Changing a nanobody against a DsrE family protein

A tryptophan near the end of the chain marked this site on the target, a DsrE family protein from Actinomycetota. It lay on a strand, accompanied at the site by a helix bearing methionine, valine, leucine and phenylalanine. All structures and binding effects described here came from computer modelling, not measurement.

Target sequence: MNTVILTARDPLRAGDGPHAGRAARDLAVEGHEVVLVLLEDAVVLARAGHRDAVVLEEALHAGVQVLAEEDALERRAVPRVGEGVKTTGMSEVVDLLFGWSARQAWL

Starting nanobody: QVQLQESGGGLVQPGGSLRLSCAASGSISSLLYMGWYRQAPGKQRELVAAIFPEGITYYADSVKGRFTISRDNAKNTVYLQMNSLKPEDTAVYYCTARRQLSEGDYWGQGTQVTVSS

In silico complex, binder last:
């Protein structure tokens, strides 16, 4: 099943953890086609070189396509995303939501 | 589940303004987004604007700077403010919504917007 998981919140806030990244990984392990879209504050999860990279690396290894929205990256001064993460425009995100996905979840 | 009721369409001169409203009722606690499509005769339906969780908005290039989407959570209503209207904005405008984890969108019946001299 084609699934898009979207998140706009920094998963590293106290008590929250990287919930969306783990959910995406687990669905991909179960055999779903999964795209994880990072919006707003969540794009900091894509920054290369930190422990939050581990969650994304595990999702990528499980076959999750990870996208980070380019305007949010610019606004939050994230100059480089981790290996395997792609940047995307909001129009491409809309195409996923209305064309490709069968299910959507905001986490 | 979700019923969408549109209002605000009509006839307006070029350069004029209209405000479309879409009220949602029913099982609305899990709505993810609401938005507006339009379809002109002989054309494919196109997404005009959408409002997502966290206040994130999308606009088609053809309407950026002229249209504004907003949401009144107390009334569960989404608005499309359409300014500087052009004849090419003439279409039936459809409200749409999606719930968390649903496999499809809900649709209103459509409201006609006609921009003509």
């Amino acid at each position: 099943m084609n699934t898009v998981i979207l998140t706009a919140r920094d998963p590293l806030r106290a008590g929250d953890g990287p919930h969306a990244g783990r959910a995406a990984r687990d669905l991909a392990v179960e055999g779903h086609e999964v795209v994880l879209v990072l919006l707003e504050d969540a794009v900091v999860l894509a920054r290369a070189g930190h422990r939050d990279a581990v969650v994304l690396e595990e999702a990528l290894h499980a076959g999750v396509q990870v996208l980070a929205e380019e305007d949010a990256l610019e606004r939050r001064a994230v100059p480089r995303v981790g290996e395997g993460v792609k940047t995307t425009g909001m129009s491409e995100v809309v195409d996923l939501l209305f064309g490709w996905s069968a299910r959507q979840a905001w986490l | 589940q979700v019923q969408l009721q549109e209002s605000g369409g009509g006839l307006v001169q070029p350069g004029g303004s209209l405000r479309l409203s879409c009220a949602a009722s029913g099982s609305i606690s899990s709505l993810l987004y609401m938005g507006w499509y339009r379809q002109a005769p002989g054309k494919q339906r196109e997404l005009v604007a959408a409002i997502f969780p966290e206040g994130i908005t999308y606009y088609a290039d053809s309407v950026k700077g002229r249209f504004t989407i907003s949401r009144d959570n107390a009334k569960n209503t989404v608005y499309l403010q359409m300014n500087s209207l052009k004849p090419e904005d003439t279409a039936v405008y459809y409200c749409t919504a999606r719930r968390q984890l649903s496999e499809g969108d809900y649709w209103g019946q459509g409201t006609q917007v006609t921009v003509s001299s």

Numbering ran sequentially along each chain, with no antibody scheme. Every change was in the binder, and each mutant was built from and compared with the parent sequence, the best design up to that point.

Mutant 1. P53L/R98I/Q100R replaced CDR2's P53, which lay against target W106, and CDR3's R98 and Q100, which touched target Q104 and A105 respectively. Q100 also hydrogen-bonded to the target W106 backbone. The mutant was predicted to lose heavily to the parent sequence on binding. It could not be placed reliably, so no single change could be blamed.

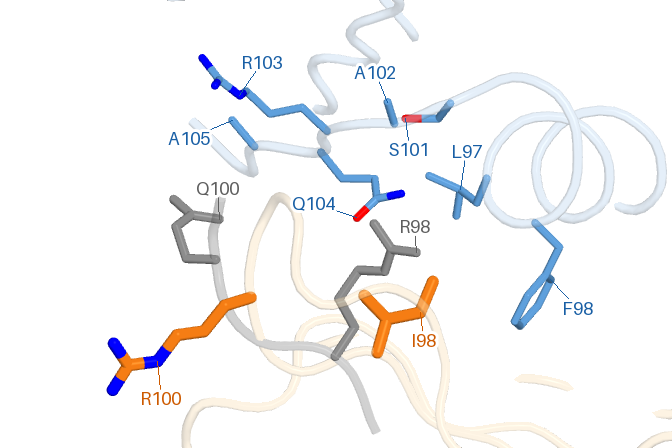
R98I and Q100R near target Q104 and A105, with old side chains gray, new ones orange and target residues blue. In every panel, a dashed line is a polar contact in that particular model; the text follows the consensus of the predictions, so the two can differ.

Mutant 2. L101Y changed a CDR3 leucine that touched target A105 and used its backbone to hydrogen-bond with target R103 and Q104. This likely left complex formation unaffected. Y101 kept the Q104 bond and A105 contact but now simply rested against R103. Backbone pairing can accommodate different side chains, which may explain the tolerance.

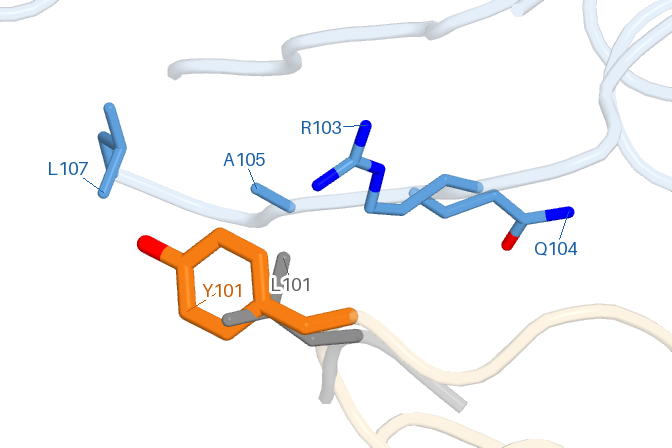
L101Y beside target R103, Q104 and A105.

Mutant 3. R99L/G104P altered CDR3 residues that had no lasting contact with the target. In the predictions, the pair roughly matched the parent sequence. Neither new residue engaged the target, consistent with positions outside this interface.

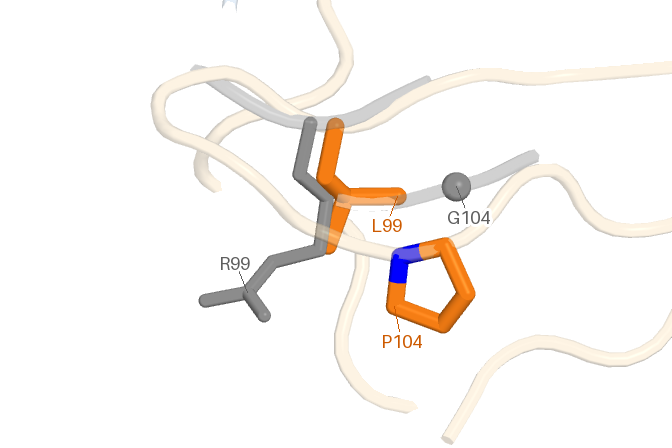
R99L and G104P, with no target residue near enough to draw.

Mutant 4. P53S/R98K replaced the proline against target W106 and the arginine against target Q104. These changes were expected to make the nanobody bind far worse. No dependable pose emerged. Lysine preserved the positive charge, so arginine's shape, proline's rigidity or both may have mattered.

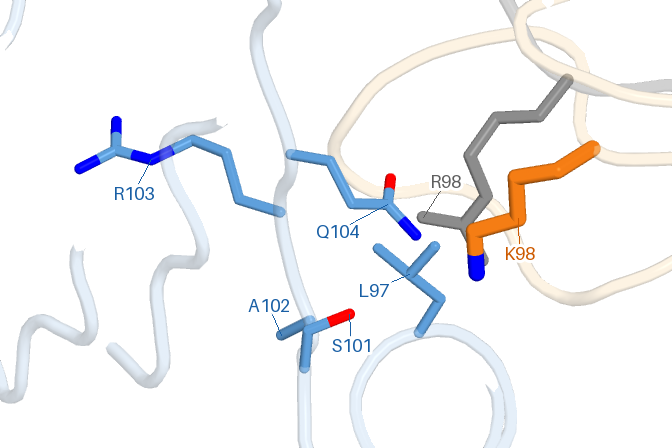
R98K near target L97, A102 and Q104.

Mutant 5. F52L/L101Y/S102D combined the earlier tyrosine change with replacements of CDR2's F52, which contacted target M90, L97 and W106, and CDR3's S102, which grazed target A102 and R103. Predicted binding was enhanced, and this became the parent sequence. L52 retained target L97 and W106, Y101 kept its target Q104 and A105 contacts, and D102 stayed peripheral. Binder A50 gained contact with target F98, perhaps because the smaller leucine allowed a closer fit. L101Y alone had tied, which pointed to the other changes or the combination.

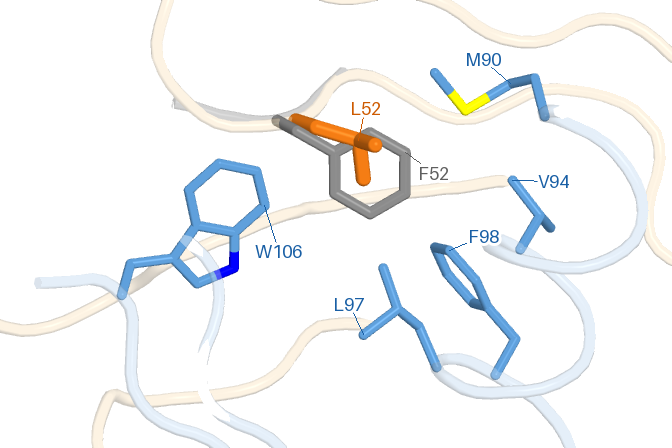
F52L among target M90, L97 and W106.

Mutant 6. Q100A shortened the glutamine that touched target A105 and hydrogen-bonded to the target W106 backbone. Against the parent sequence, it likely lost on binding. Alanine maintained neither contact, suggesting that glutamine's reach and polar amide helped secure CDR3 to the target strand.

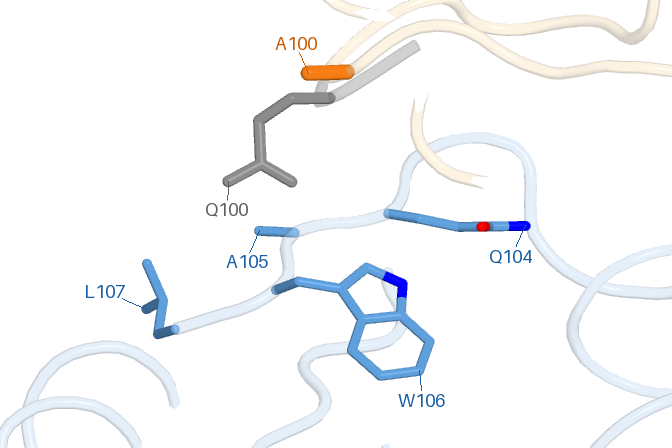
Q100A beside target A105 and W106.

Mutant 7. Y33R/A50S/L52F changed CDR1's Y33, which contacted target F98 and Q104, and CDR2's A50, which also met target F98. It restored phenylalanine where L52 touched target L97 and W106. The set was predicted to strongly disfavor complex formation, and the pose was uncertain. Charged and polar groups may have suited the hydrophobic helix poorly, though their effects were not separated.

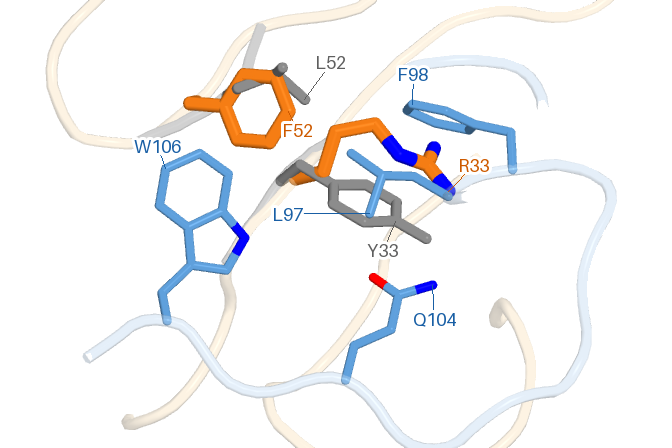
Y33R and L52F near target L97, F98 and W106, with the mutant laid onto the parent's pose.

Mutant 8. L32H/P53D/D105T replaced CDR1's L32 and CDR2's P53, both against target W106, and CDR3's D105, which brushed target F98. Its computed binding fell far short of the parent sequence. H32 lost steady contact, D53 still met the tryptophan, and T105 touched target F98 and hydrogen-bonded to its backbone. Binder Q100 lost its hold on the strand. Hydrogen bonds gained elsewhere apparently could not offset the losses.

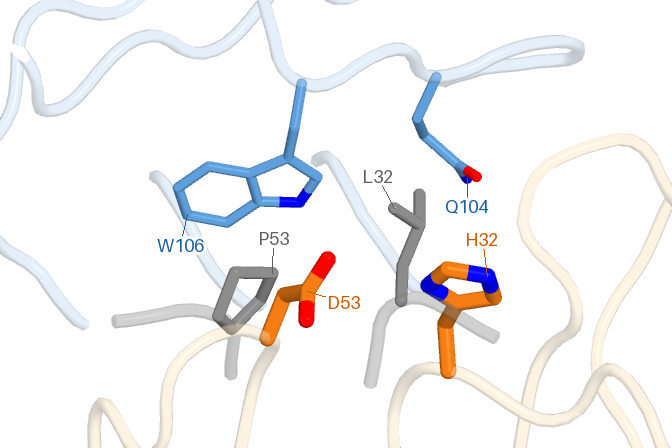
L32H and P53D near target Q104 and W106.

Mutant 9. Q100F/E103S changed the glutamine bonded to the target W106 backbone and a CDR3 glutamate lying against target R103. The nanobody was predicted to bind much more weakly, and no convincing pose was found. Phenylalanine could not supply glutamine's side-chain hydrogen bond, and serine removed a charge complementary to the arginine; either might have contributed.

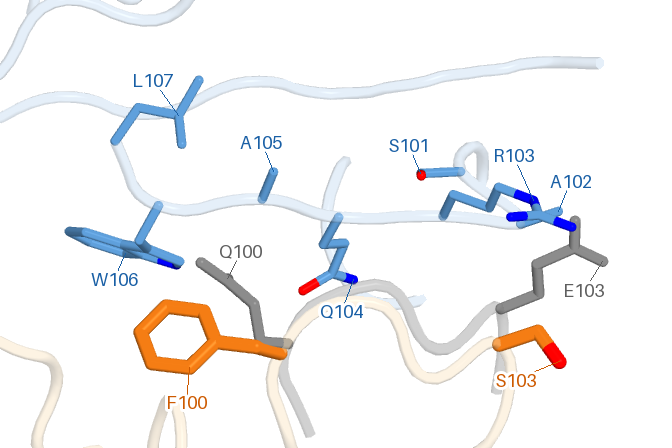
Q100F and E103S near target R103, A105 and W106.

Mutant 10. L32V/T96S/R98T shortened L32, against target W106, CDR3's T96, against target F98, and R98, which touched target Q104 and hydrogen-bonded to the target A102 backbone. Modelled binding was greatly diminished. The shorter side chains may have failed to reach their partners, but the pose was too uncertain to tell.

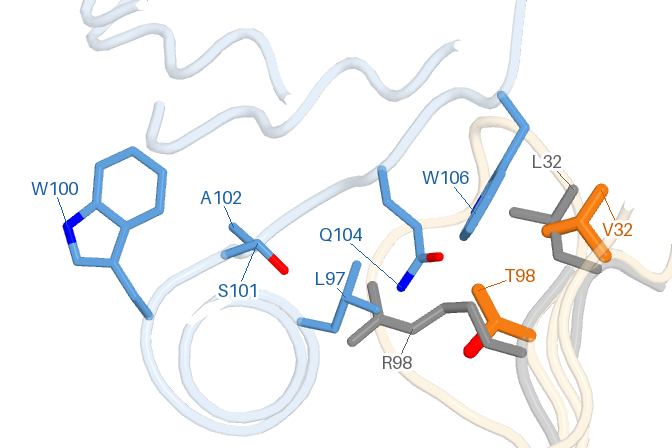
L32V and R98T near target A102, Q104 and W106.

Mutant 11. R99L/D105Q replaced R99, which lacked a steady partner, and D105, which only skimmed target F98. The pair was predicted to beat the parent sequence on binding and took its place. Q105 packed against target F98 and hydrogen-bonded to its backbone, while the L99 backbone bonded to target Q104. Binder Y33 and E54 gained hydrogen bonds to target W106. Glutamine, unlike charged aspartate, could donate a side-chain hydrogen bond, a plausible advantage, although neither change was tested alone.

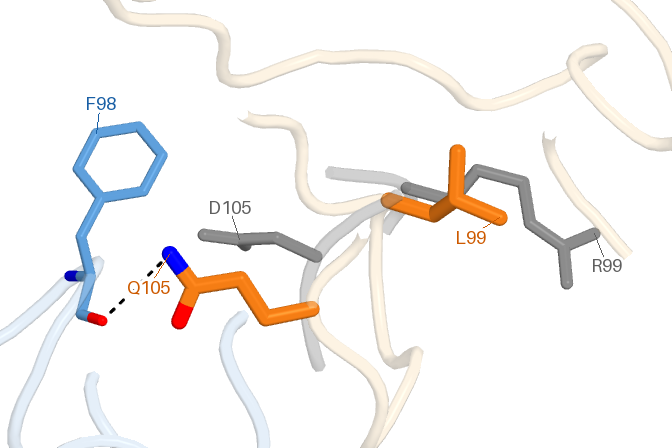
R99L and D105Q with target F98.

Mutant 12. Y33L replaced a tyrosine that now touched target L97, F98, Q104 and W106 and hydrogen-bonded to the W106 backbone. It likely made little difference to complex formation. L33 kept only the helix contacts, while binder L32 picked up target Q104, A105 and W106. This neighbor may have compensated for the missing ring.

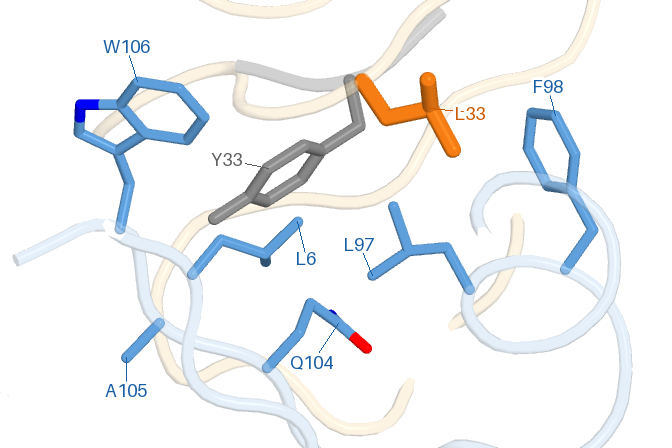
Y33L among target L97, F98, Q104 and W106.

Mutant 13. P53G/Y58G stripped CDR2 of the proline against target W106 and the tyrosine covering target M90, S91 and V94. The pair was predicted to underperform the parent sequence by a wide margin. The nanobody adopted a different pose, in which both glycines scarcely met the target. Lost packing and greater flexibility were plausible causes.

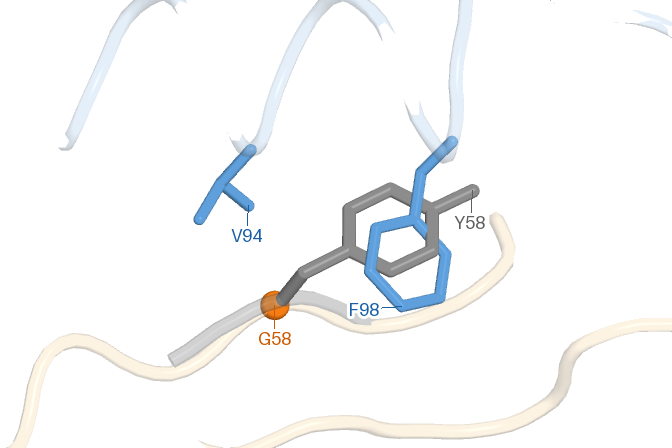
Y58G near target V94 and F98, with the old binder laid onto the new pose.

Mutant 14. Y33I returned to the tyrosine spanning target L97, F98, Q104 and W106. The change was expected to make the nanobody bind better, and it became the parent sequence. I33 contacted target V94 as well as L97 and F98, while binder L32 gained target L97, Q104 and A105. Since leucine had only tied, isoleucine's branching near the backbone probably fitted this hydrophobic patch better.

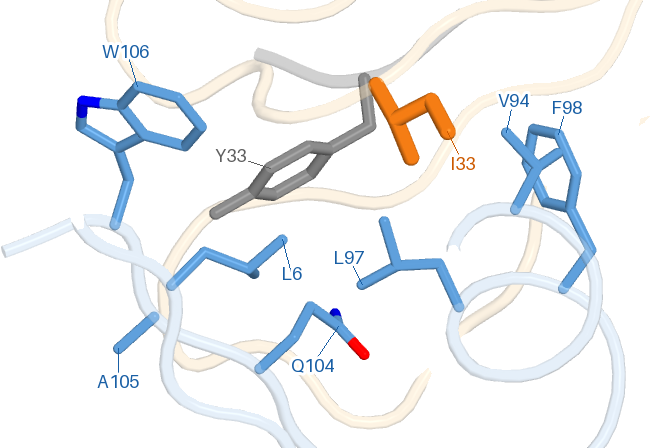
Y33I among target V94, L97 and F98.

Mutant 15. L32G removed the side chain that now lay against target L97, Q104, A105 and W106. Predicted binding was sharply reduced. G32 merely grazed target Q104, and binder R98 and L99 lost their hydrogen bonds to that residue. The leucine seemed both to bridge helix and strand and to support CDR3's position.

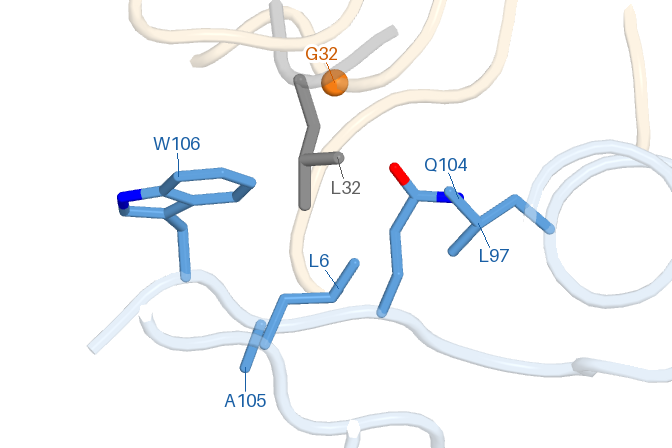
L32G near target L97, Q104, A105 and W106.

Mutant 16. E54P/T57R/R98N changed CDR2's E54, against target W106, and T57, just within reach of target M90. It also replaced R98, which touched target F98 and hydrogen-bonded to target Q104 and the backbones of target L97, S101 and A102. Against the parent sequence, it likely lost badly on binding. P54 only brushed target A8, R57 found no steady partner, and N98 kept just target L97 and F98. Asparagine was probably too short to reproduce arginine's network, though the other changes may also have hurt.

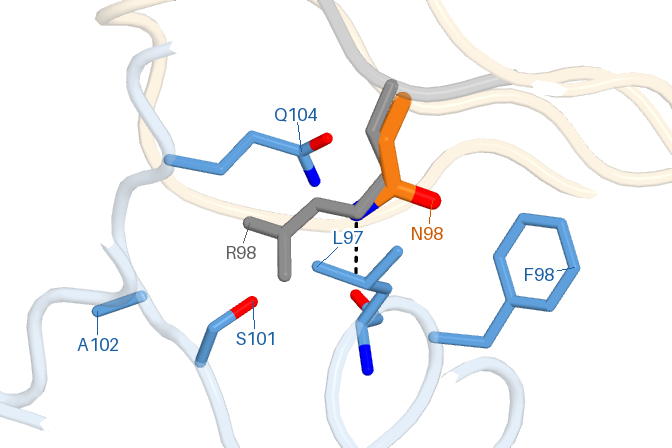
R98N near target L97, F98, S101, A102 and Q104.

The best design overall was mutant 14, carrying Y33I/F52L/R99L/L101Y/S102D/D105Q. Its interface was modelled with confidence, and its predicted binding was far better than the starting nanobody's.

Final nanobody: QVQLQESGGGLVQPGGSLRLSCAASGSISSLLIMGWYRQAPGKQRELVAAILPEGITYYADSVKGRFTISRDNAKNTVYLQMNSLKPEDTAVYYCTARLQYDEGQYWGQGTQVTVSS

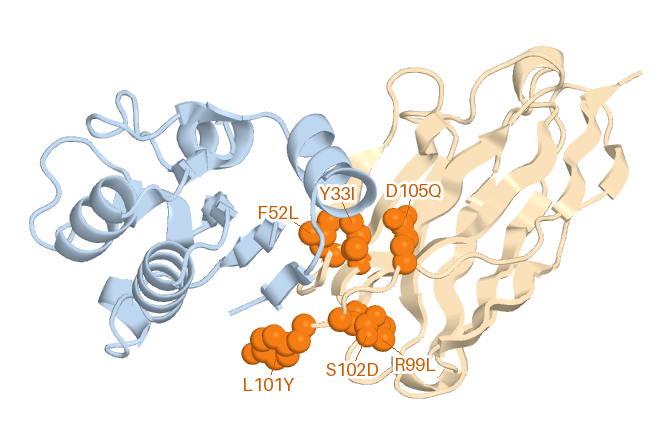
The whole final complex, target pale blue and binder pale orange, with side chains that differ from the start as orange spheres.

The predictions favored hydrophobic side chains over target M90, V94, L97, F98 and W106. In the binder, that meant leucine at 32 to span helix and strand, isoleucine at 33 and tyrosine at 58 against the helix, and L52 and P53 against the tryptophan. They also favored hydrogen bonds from CDR3 to the target backbone, supplied by a long arginine at 98 and glutamine at 100, with glutamine at 105 lying against target F98. Position 101, which paired through its backbone, accepted leucine or tyrosine.

The clearest changes to avoid were those that cut away the side chain at binder position 32 or 100. Every mutant that replaced P53 or R98 was also predicted to fare far worse, as was the one with polar residues at 33 and 50, although all of these carried other changes too.